User: How does this starting minibinder sit on its target, the cell division protein ZapA from Chitinophagia?

Target sequence: MSDNLIDTPENMIPVNILIADRNYRVKISPKDEEAVRKTAALINQKMVEFKSMYAGSDTQDYISMVLLWFTTEQQQNGQKLYELESIQAQIDSMTTAIDKVLVNTNL

Starting binder: MSMSREETRALIRFAAEELAEMAKESGNPELQELAEELLRRVENGDIDDDDETEEIFERLMRVTGDNPAAFFAILLLIILIAAAKS

Predicted structure:
Amino acid sequence: MSDNLIDTPENMIPVNILIADRNYRVKISPKDEEAVRKTAALINQKMVEFKSMYAGSDTQDYISMVLLWFTTEQQQNGQKLYELESIQAQIDSMTTAIDKVLVNTNL
Amino acid sequence: MSMSREETRALIRFAAEELAEMAKESGNPELQELAEELLRRVENGDIDDDDETEEIFERLMRVTGDNPAAFFAILLLIILIAAAKS
């Protein structure tokens, strides 16, 4: 009996996501399944990377390293966007100043 | 002992704070409301791997949309909460 859910505005499916040798059952929209699985694969990849760099830790230590790496990436992306916006504003100001000079000299 | 139960709960709080900050920056009010509710439960010690917590995560996944950073934070929270229970 497919798709006779009356109480759900979106079709949510349960999926099993493997992270650090444990399965986690999460309910997601089918449209998001690929993105969630890619995210889980990235978490697992970072876990492997940290295990190769920092031997002798346990799984929870590697999870904390993945979390810290993730928050650092989010801060850097936000700062990069802010810097680009600031540079664009400076370019716009210089362009306006140049246009004023050209208009005034009747070139 | 590498990591205590206390240290795991501190990581859960840290991750919940990051999710709430991402939700605030996203401009998605439903995501913001759910992330703030999750953070309140974490702060009050009312977070376990139970049906209420699962419902909050289901709602978070439903309203997150196409936001890989939010999916990352949500999955890490699920992992950490499960670890705190064991």
């Amino acid at each position: 009996m497919s798709d006779n859910l009356i109480d759900t505005p979106e079709n949510m499916i349960p999926v099993n996501i493997l992270i650090a040798d444990r399965n986690y059952r999460v309910k997601i929209s089918p449209k998001d399944e690929e993105a969630v699985r890619k995210t889980a694969a990235l978490i697992n990849q970072k876990m492997v990377e940290f295990k190769s760099m920092y031997a002798g830790s346990d799984t929870q230590d590697y999870i904390s390293m993945v979390l810290l790496w993730f928050t650092t990436e989010q801060q850097q992306n936000g700062q990069k966007l802010y810097e680009l916006e600031s540079i664009q504003a400076q370019i716009d100001s210089m362009t306006t100043a140049i246009d004023k000079v050209l208009v005034n000299t009747n070139l | 002992m590498s990591m205590s139960r206390e240290e795991t709960r501190a990581l859960i709080r840290f991750a919940a704070e990051e999710l709430a900050e991402m939700a605030k920056e996203s401009g998605n009010p439903e995501l913001q409301e759910l992330a703030e509710e999750l953070l309140r439960r974490v702060e009050n010690g009312d977070i376990d791997d139970d049906d209420e917590t699962e419902e909050i995560f289901e709602r978070l996944m439903r309203v997150t949309g196409d936001n890989p950073a939010a999916f990352f934070a949500i999955l890490l929270l699920i992992i950490l909460i499960a670890a705190a229970k064991s």

Model: The binder's fourth helix lays Phe71, Phe72, Leu75, Leu76, Ile79 and Leu80 against a largely hydrophobic surface formed by target helices and strands. Its first helix runs alongside the target's Ser64, Leu67, Phe70 and Thr71, while its third reaches the target's Met12, Lys27, Ile28 and Val36. All structures and binding effects here are model predictions, and experiments might show something different.

User: Taking the starting design as the incumbent, the best so far, what does I79T do?

Model: The predicted effect is negative. The binder's Ile79, in the fourth helix, rests against the target's strand residues Ile19 and Tyr24, and with threonine no reliable binding pose emerges. A smaller, more polar side chain probably covers this hydrophobic patch less well.

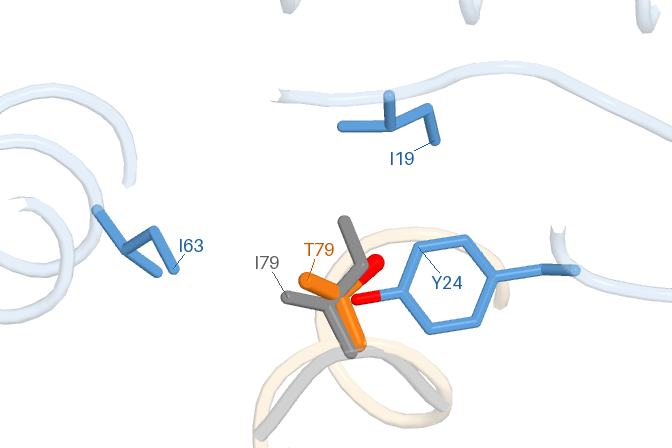
I79T overlaid on the earlier pose near the target's Ile19, Tyr24 and Ile63, with the old side chain gray, the new one orange and target residues blue. Throughout, dashed lines are the polar contacts of just the one model drawn; some don't hold up in repeat predictions, and the text doesn't count them.

User: What about L76Q, one turn back along that helix?

Model: This has a large negative predicted effect. The binder's Leu76 lies against the target's Ile43 and Leu67, whereas the mutant cannot be placed with confidence. Glutamine is similar in size, but those target side chains offer its amide no hydrogen bonds, which likely makes burying it costly.

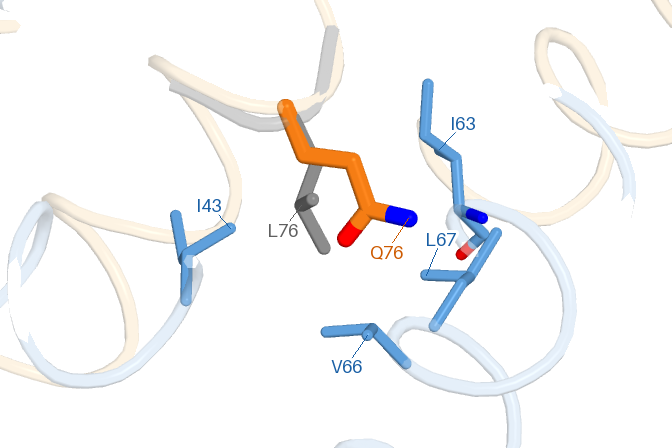
L76Q overlaid on the earlier pose, with the target's Ile43, Ile63, Val66 and Leu67.

User: And F72R?

Model: The predicted effect is strongly negative. The binder's Phe72, also in the fourth helix, nestles among the target's Thr39, Leu42, Ile43, Val66, Trp69 and Phe70. Arginine leaves the pose uncertain, presumably because it replaces a flat, nonpolar ring with a flexible, charged chain in a mostly hydrophobic pocket.

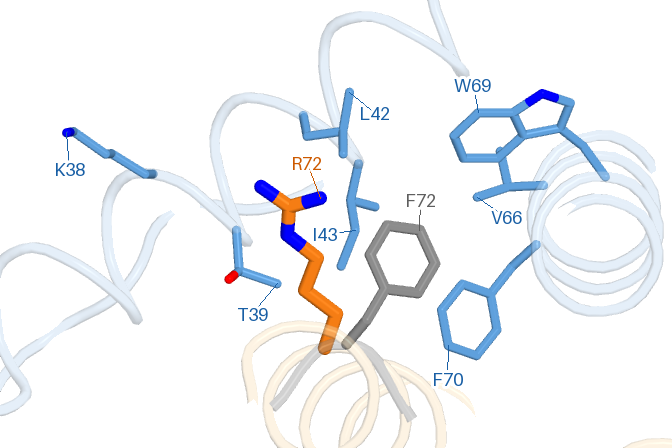
F72R overlaid on the earlier pose, among the target's Thr39, Leu42, Ile43, Val66, Trp69 and Phe70.

User: How does M22I fare in the first helix?

Model: Its predicted effect is large and positive, and this mutant becomes the incumbent. Both methionine and isoleucine touch the target's Phe70. The binder's Glu18 now reaches that ring too, while its Leu75 loses the target's Ile19. The stiffer, branched isoleucine may seat the helix better, though such modest contact changes do not explain the size of the gain.

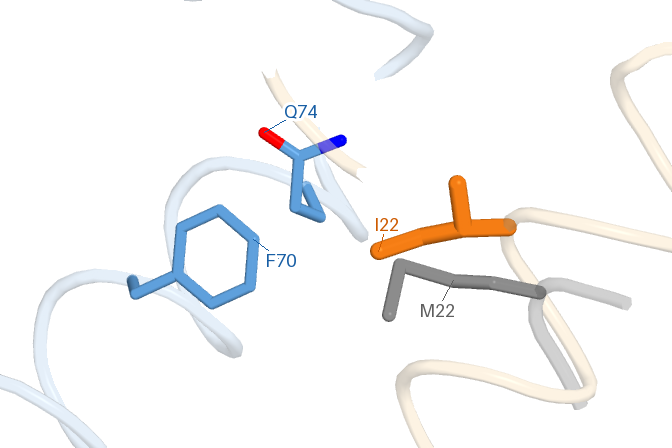
M22I beside the target's Phe70 and Gln74.

User: With Ile22 in place, what happens with E18L?

Model: The effect is predicted to be negative. The binder's Glu18, in the first helix, spans the target's Phe70, Thr71 and Gln74, but leucine keeps only Phe70. Elsewhere, binder Phe14 trades target Leu68 for Ile87, and binder Ile78 gains target Tyr24. Glutamate may suit this mixed surface because its carbon stem can lie against the ring while its tip stays near polar groups.

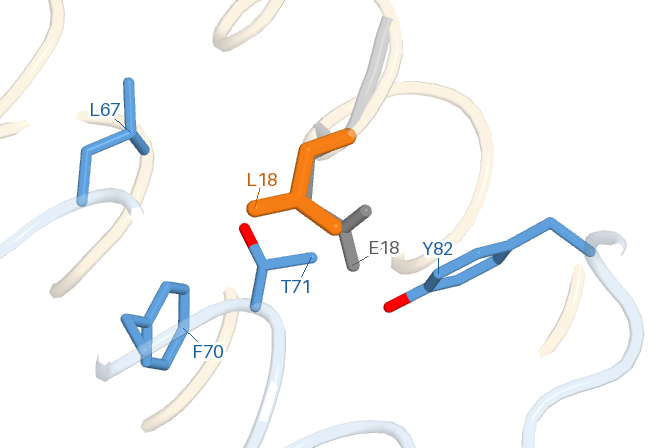
E18L with the old binder overlaid on the new pose, near the target's Leu67, Phe70 and Thr71.

User: What does R62L do in the third helix?

Model: A strongly negative effect is predicted. In the incumbent, the binder's Arg62 lies against the target's loop residues Glu10 and Met12 and forms a salt bridge with Glu10. The leucine mutant has no dependable pose. Leucine lacks both the reach and the charge of arginine, and either could matter here.

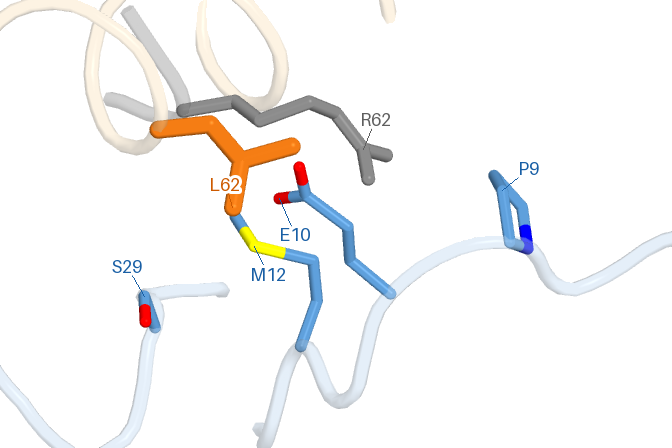
R62L overlaid on the earlier pose, near the target's Pro9, Glu10 and Met12.

User: How about the pair F14Y/E58D?

Model: Together they have a positive predicted effect, and both join the incumbent. In the binder's first helix, Tyr14 keeps the phenylalanine's contacts with target Leu67 and Thr71, drops Leu68, and adds a hydrogen bond to Thr71. In the third helix, Asp58 still touches target Lys27 and now forms a salt bridge with it. Binder Ile78 also shifts from target Val26 to Tyr24. Either new polar interaction could help, but the substitutions arrive together, so neither can take the credit alone.

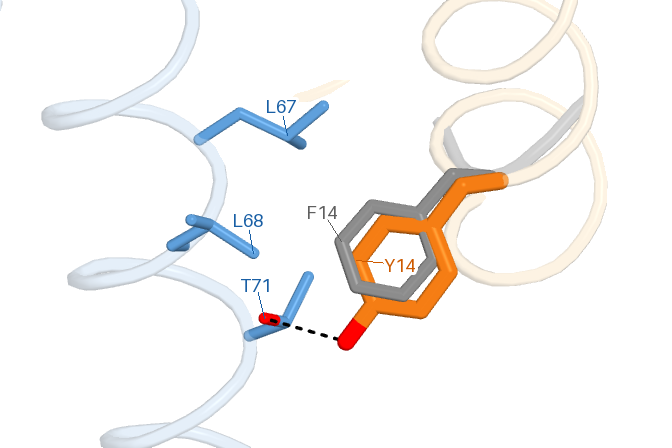
F14Y beside the target's Leu67, Leu68 and Thr71.

User: What comes of I78M?

Model: The predicted effect is negative, and by a wide margin. The binder's Ile78, in the fourth helix, leans on the target's Tyr24, while methionine meets Val26 instead. Both are hydrophobic, so shape and flexibility may matter, although this exchange of neighbors hardly accounts for so large a drop.

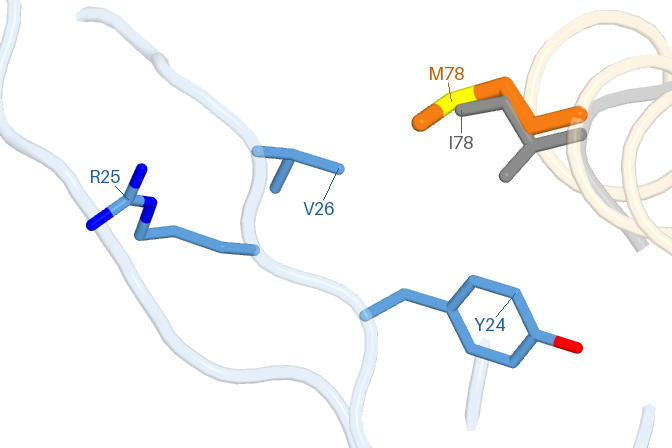
I78M near the target's Tyr24, Arg25 and Val26.

User: Returning to position 72, what about F72N?

Model: This mutant shows a large negative predicted effect. The binder's Phe72 fills the pocket running from target Thr39 and Ile43 to Trp69 and Phe70, and asparagine yields no trustworthy pose. Since a long charged residue and a short neutral polar one both fare badly, the pocket appears to need hydrophobic bulk.

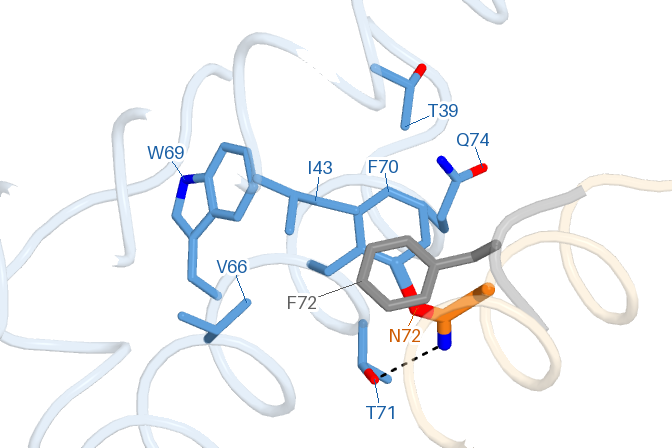
F72N with the target's Thr39, Ile43, Val66, Trp69 and Phe70.

User: And D58N?

Model: Here the predicted effect is negative. The binder's Asn58 still touches the target's Lys27, but the salt bridge disappears, as does the contact between binder Ile78 and target Tyr24. Asparagine has nearly the shape of aspartate, so the charge probably contributes. That supports keeping Asp58 without revealing how much of the earlier paired gain belongs to it.

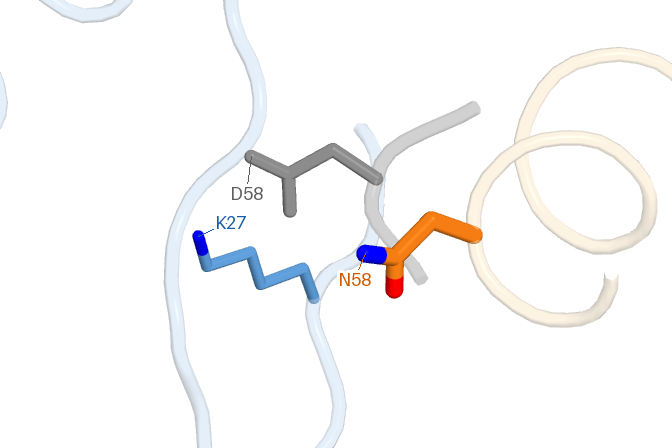
D58N beside the target's Lys27.

User: What is the outcome for R62H/A69P?

Model: The pair's predicted effect is strongly negative. The binder's His62 touches target Met12, as Arg62 does in this incumbent. In the fourth helix, Ala69 rests on target Phe70, whereas proline meets Gln74 instead. The binder also loses Tyr14's hydrogen bond to target Thr71 and Glu18's contact with target Phe70. Histidine is shorter than arginine and mostly uncharged, and proline constrains the backbone, so either or both could be responsible.

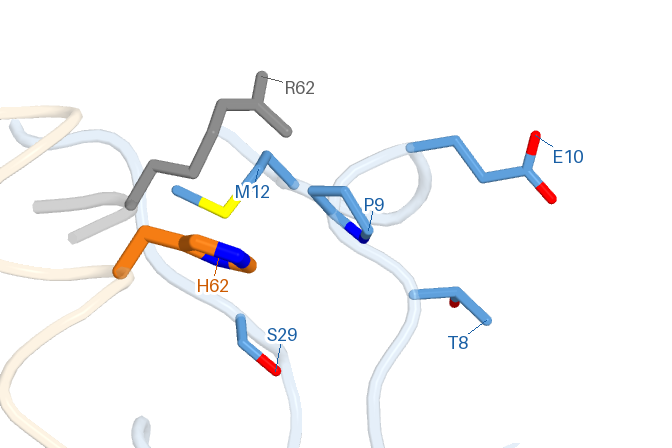
R62H near the target's Pro9, Glu10 and Met12.

User: How does A15F turn out?

Model: It carries a large negative predicted effect. The binder's Ala15, in the first helix, sits against the target's Leu67, and with phenylalanine the complex has no convincing arrangement. The likely reason is crowding, with a ring forced into space suited to a methyl group.

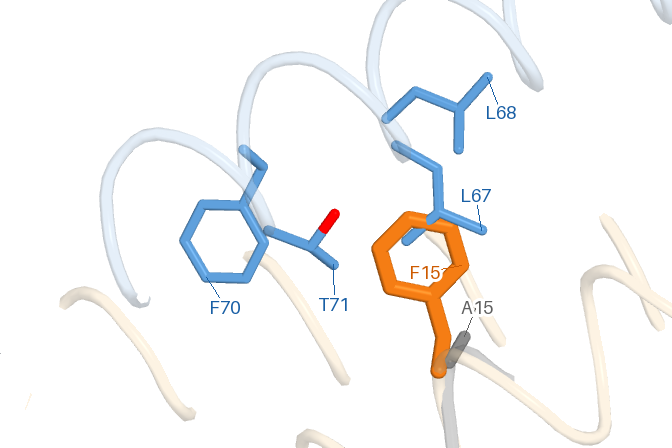
A15F overlaid on the earlier pose, near the target's Leu67, Leu68, Phe70 and Thr71.

User: What about A83M, near the end of the fourth helix?

Model: The predicted effect is positive, making this mutant the incumbent. The binder's Ala83 only grazes the target's Gln60, while methionine lies against Thr59, Gln60 and Ile63. There seems to be spare room here, and a long, flexible side chain can use it to extend the hydrophobic interface.

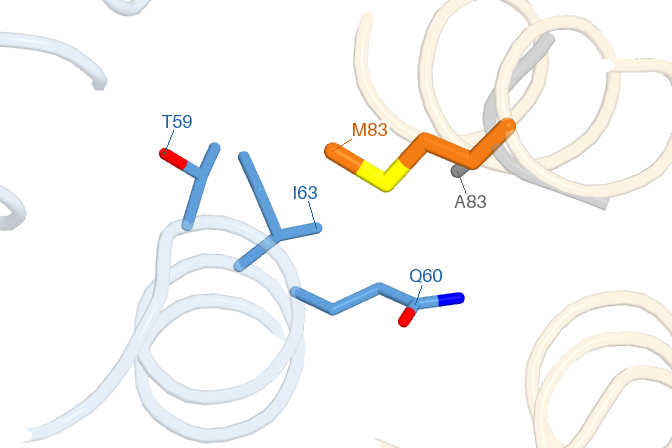
A83M beside the target's Thr59, Gln60 and Ile63.

User: What does E7R do?

Model: The predicted effect is essentially neutral, so the incumbent stays. The binder's Glu7, early in the first helix, has no lasting target contact, while arginine forms a salt bridge with target Asp61. Binder Ser4 gains a backbone hydrogen bond to target Gln60, but binder Met83 loses target Ile63. The changes may cancel, or polar contacts at this edge may add little because water competes for them.

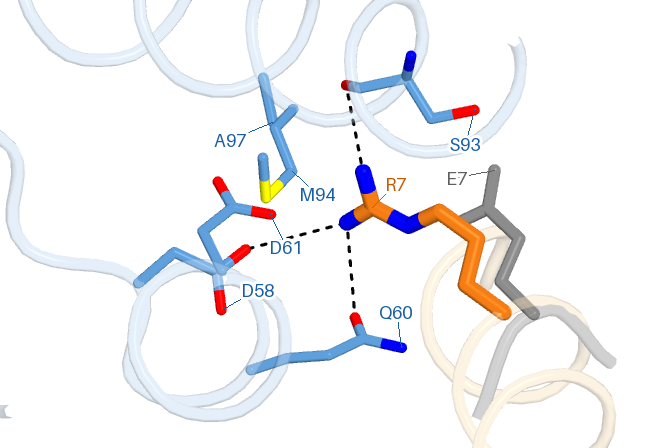
E7R with the old binder overlaid on the new pose, near the target's Asp58, Gln60 and Asp61.

User: And A69K?

Model: The effect is predicted to be large and negative. Like proline, lysine at binder position 69 meets target Gln74 in place of Phe70. Binder Leu76 gains that ring, but binder Ala73 loses it, and Tyr14 loses both its contact with target Leu67 and its hydrogen bond to Thr71. A small residue at 69 probably lets the neighboring helices settle closely around the target's Phe70.

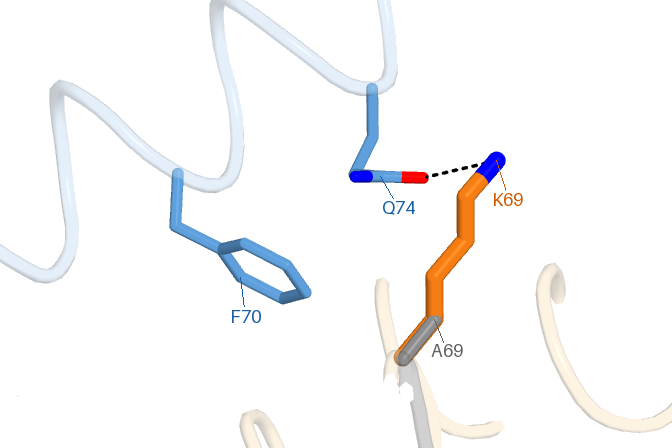
A69K with the old binder overlaid on the new pose, beside the target's Phe70 and Gln74.

User: How does L80F compare?

Model: Its predicted effect is strongly negative. The binder's Leu80, in the fourth helix, touches the target's Ile63, and phenylalanine reaches Gln60, Ser64 and Leu67 as well. The contacts alone do not explain the loss. The ring may crowd a surface the binder already covers, so touching more residues need not mean fitting better.

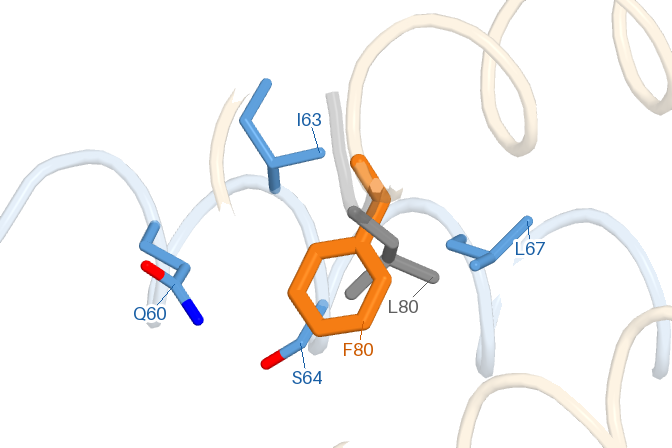
L80F with the old binder overlaid on the new pose, near the target's Gln60, Ile63, Ser64 and Leu67.

User: Which design is best overall, and what does this target want from a binder?

Model: The best carries F14Y/M22I/E58D/A83M. Its interface is modelled with confidence, and its predicted effect relative to the start is large and positive.

Final binder: MSMSREETRALIRYAAEELAEIAKESGNPELQELAEELLRRVENGDIDDDDETEEIFDRLMRVTGDNPAAFFAILLLIILIAMAKS

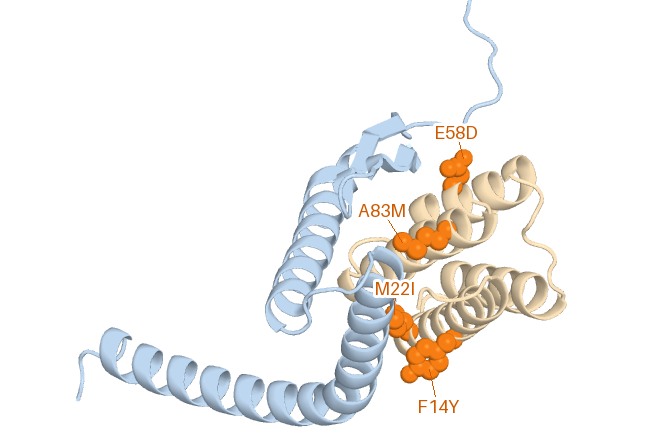
The final complex, with the target pale blue, the binder pale orange and the side chains that differ from the start as orange spheres.

The predictions favor a hydrophobic fourth helix as the binder's core contact: Phe72 in the pocket lined by target Ile43, Val66, Trp69 and Phe70, Leu76 against target Ile43 and Leu67, and Ile79 against target Ile19 and Tyr24. Binder Phe71 and Leu75 add to this face, though no substitution tests them. Shape matters too, with isoleucine preferred at binder positions 22 and 78, leucine at 80, and the longer methionine at 83, where it reaches target Ile63.

Around that core, they favor binder Asp58 opposite target Lys27, Arg62 by the loop containing target Met12, and Glu18 across target Phe70, Thr71 and Gln74. Binder Tyr14 hydrogen-bonds to target Thr71, though its benefit is seen only together with Asp58. The predictions argue against polar or charged residues at binder positions 72, 76 and 79, against enlarging the alanines at 15 and 69, and against an aromatic ring at 80.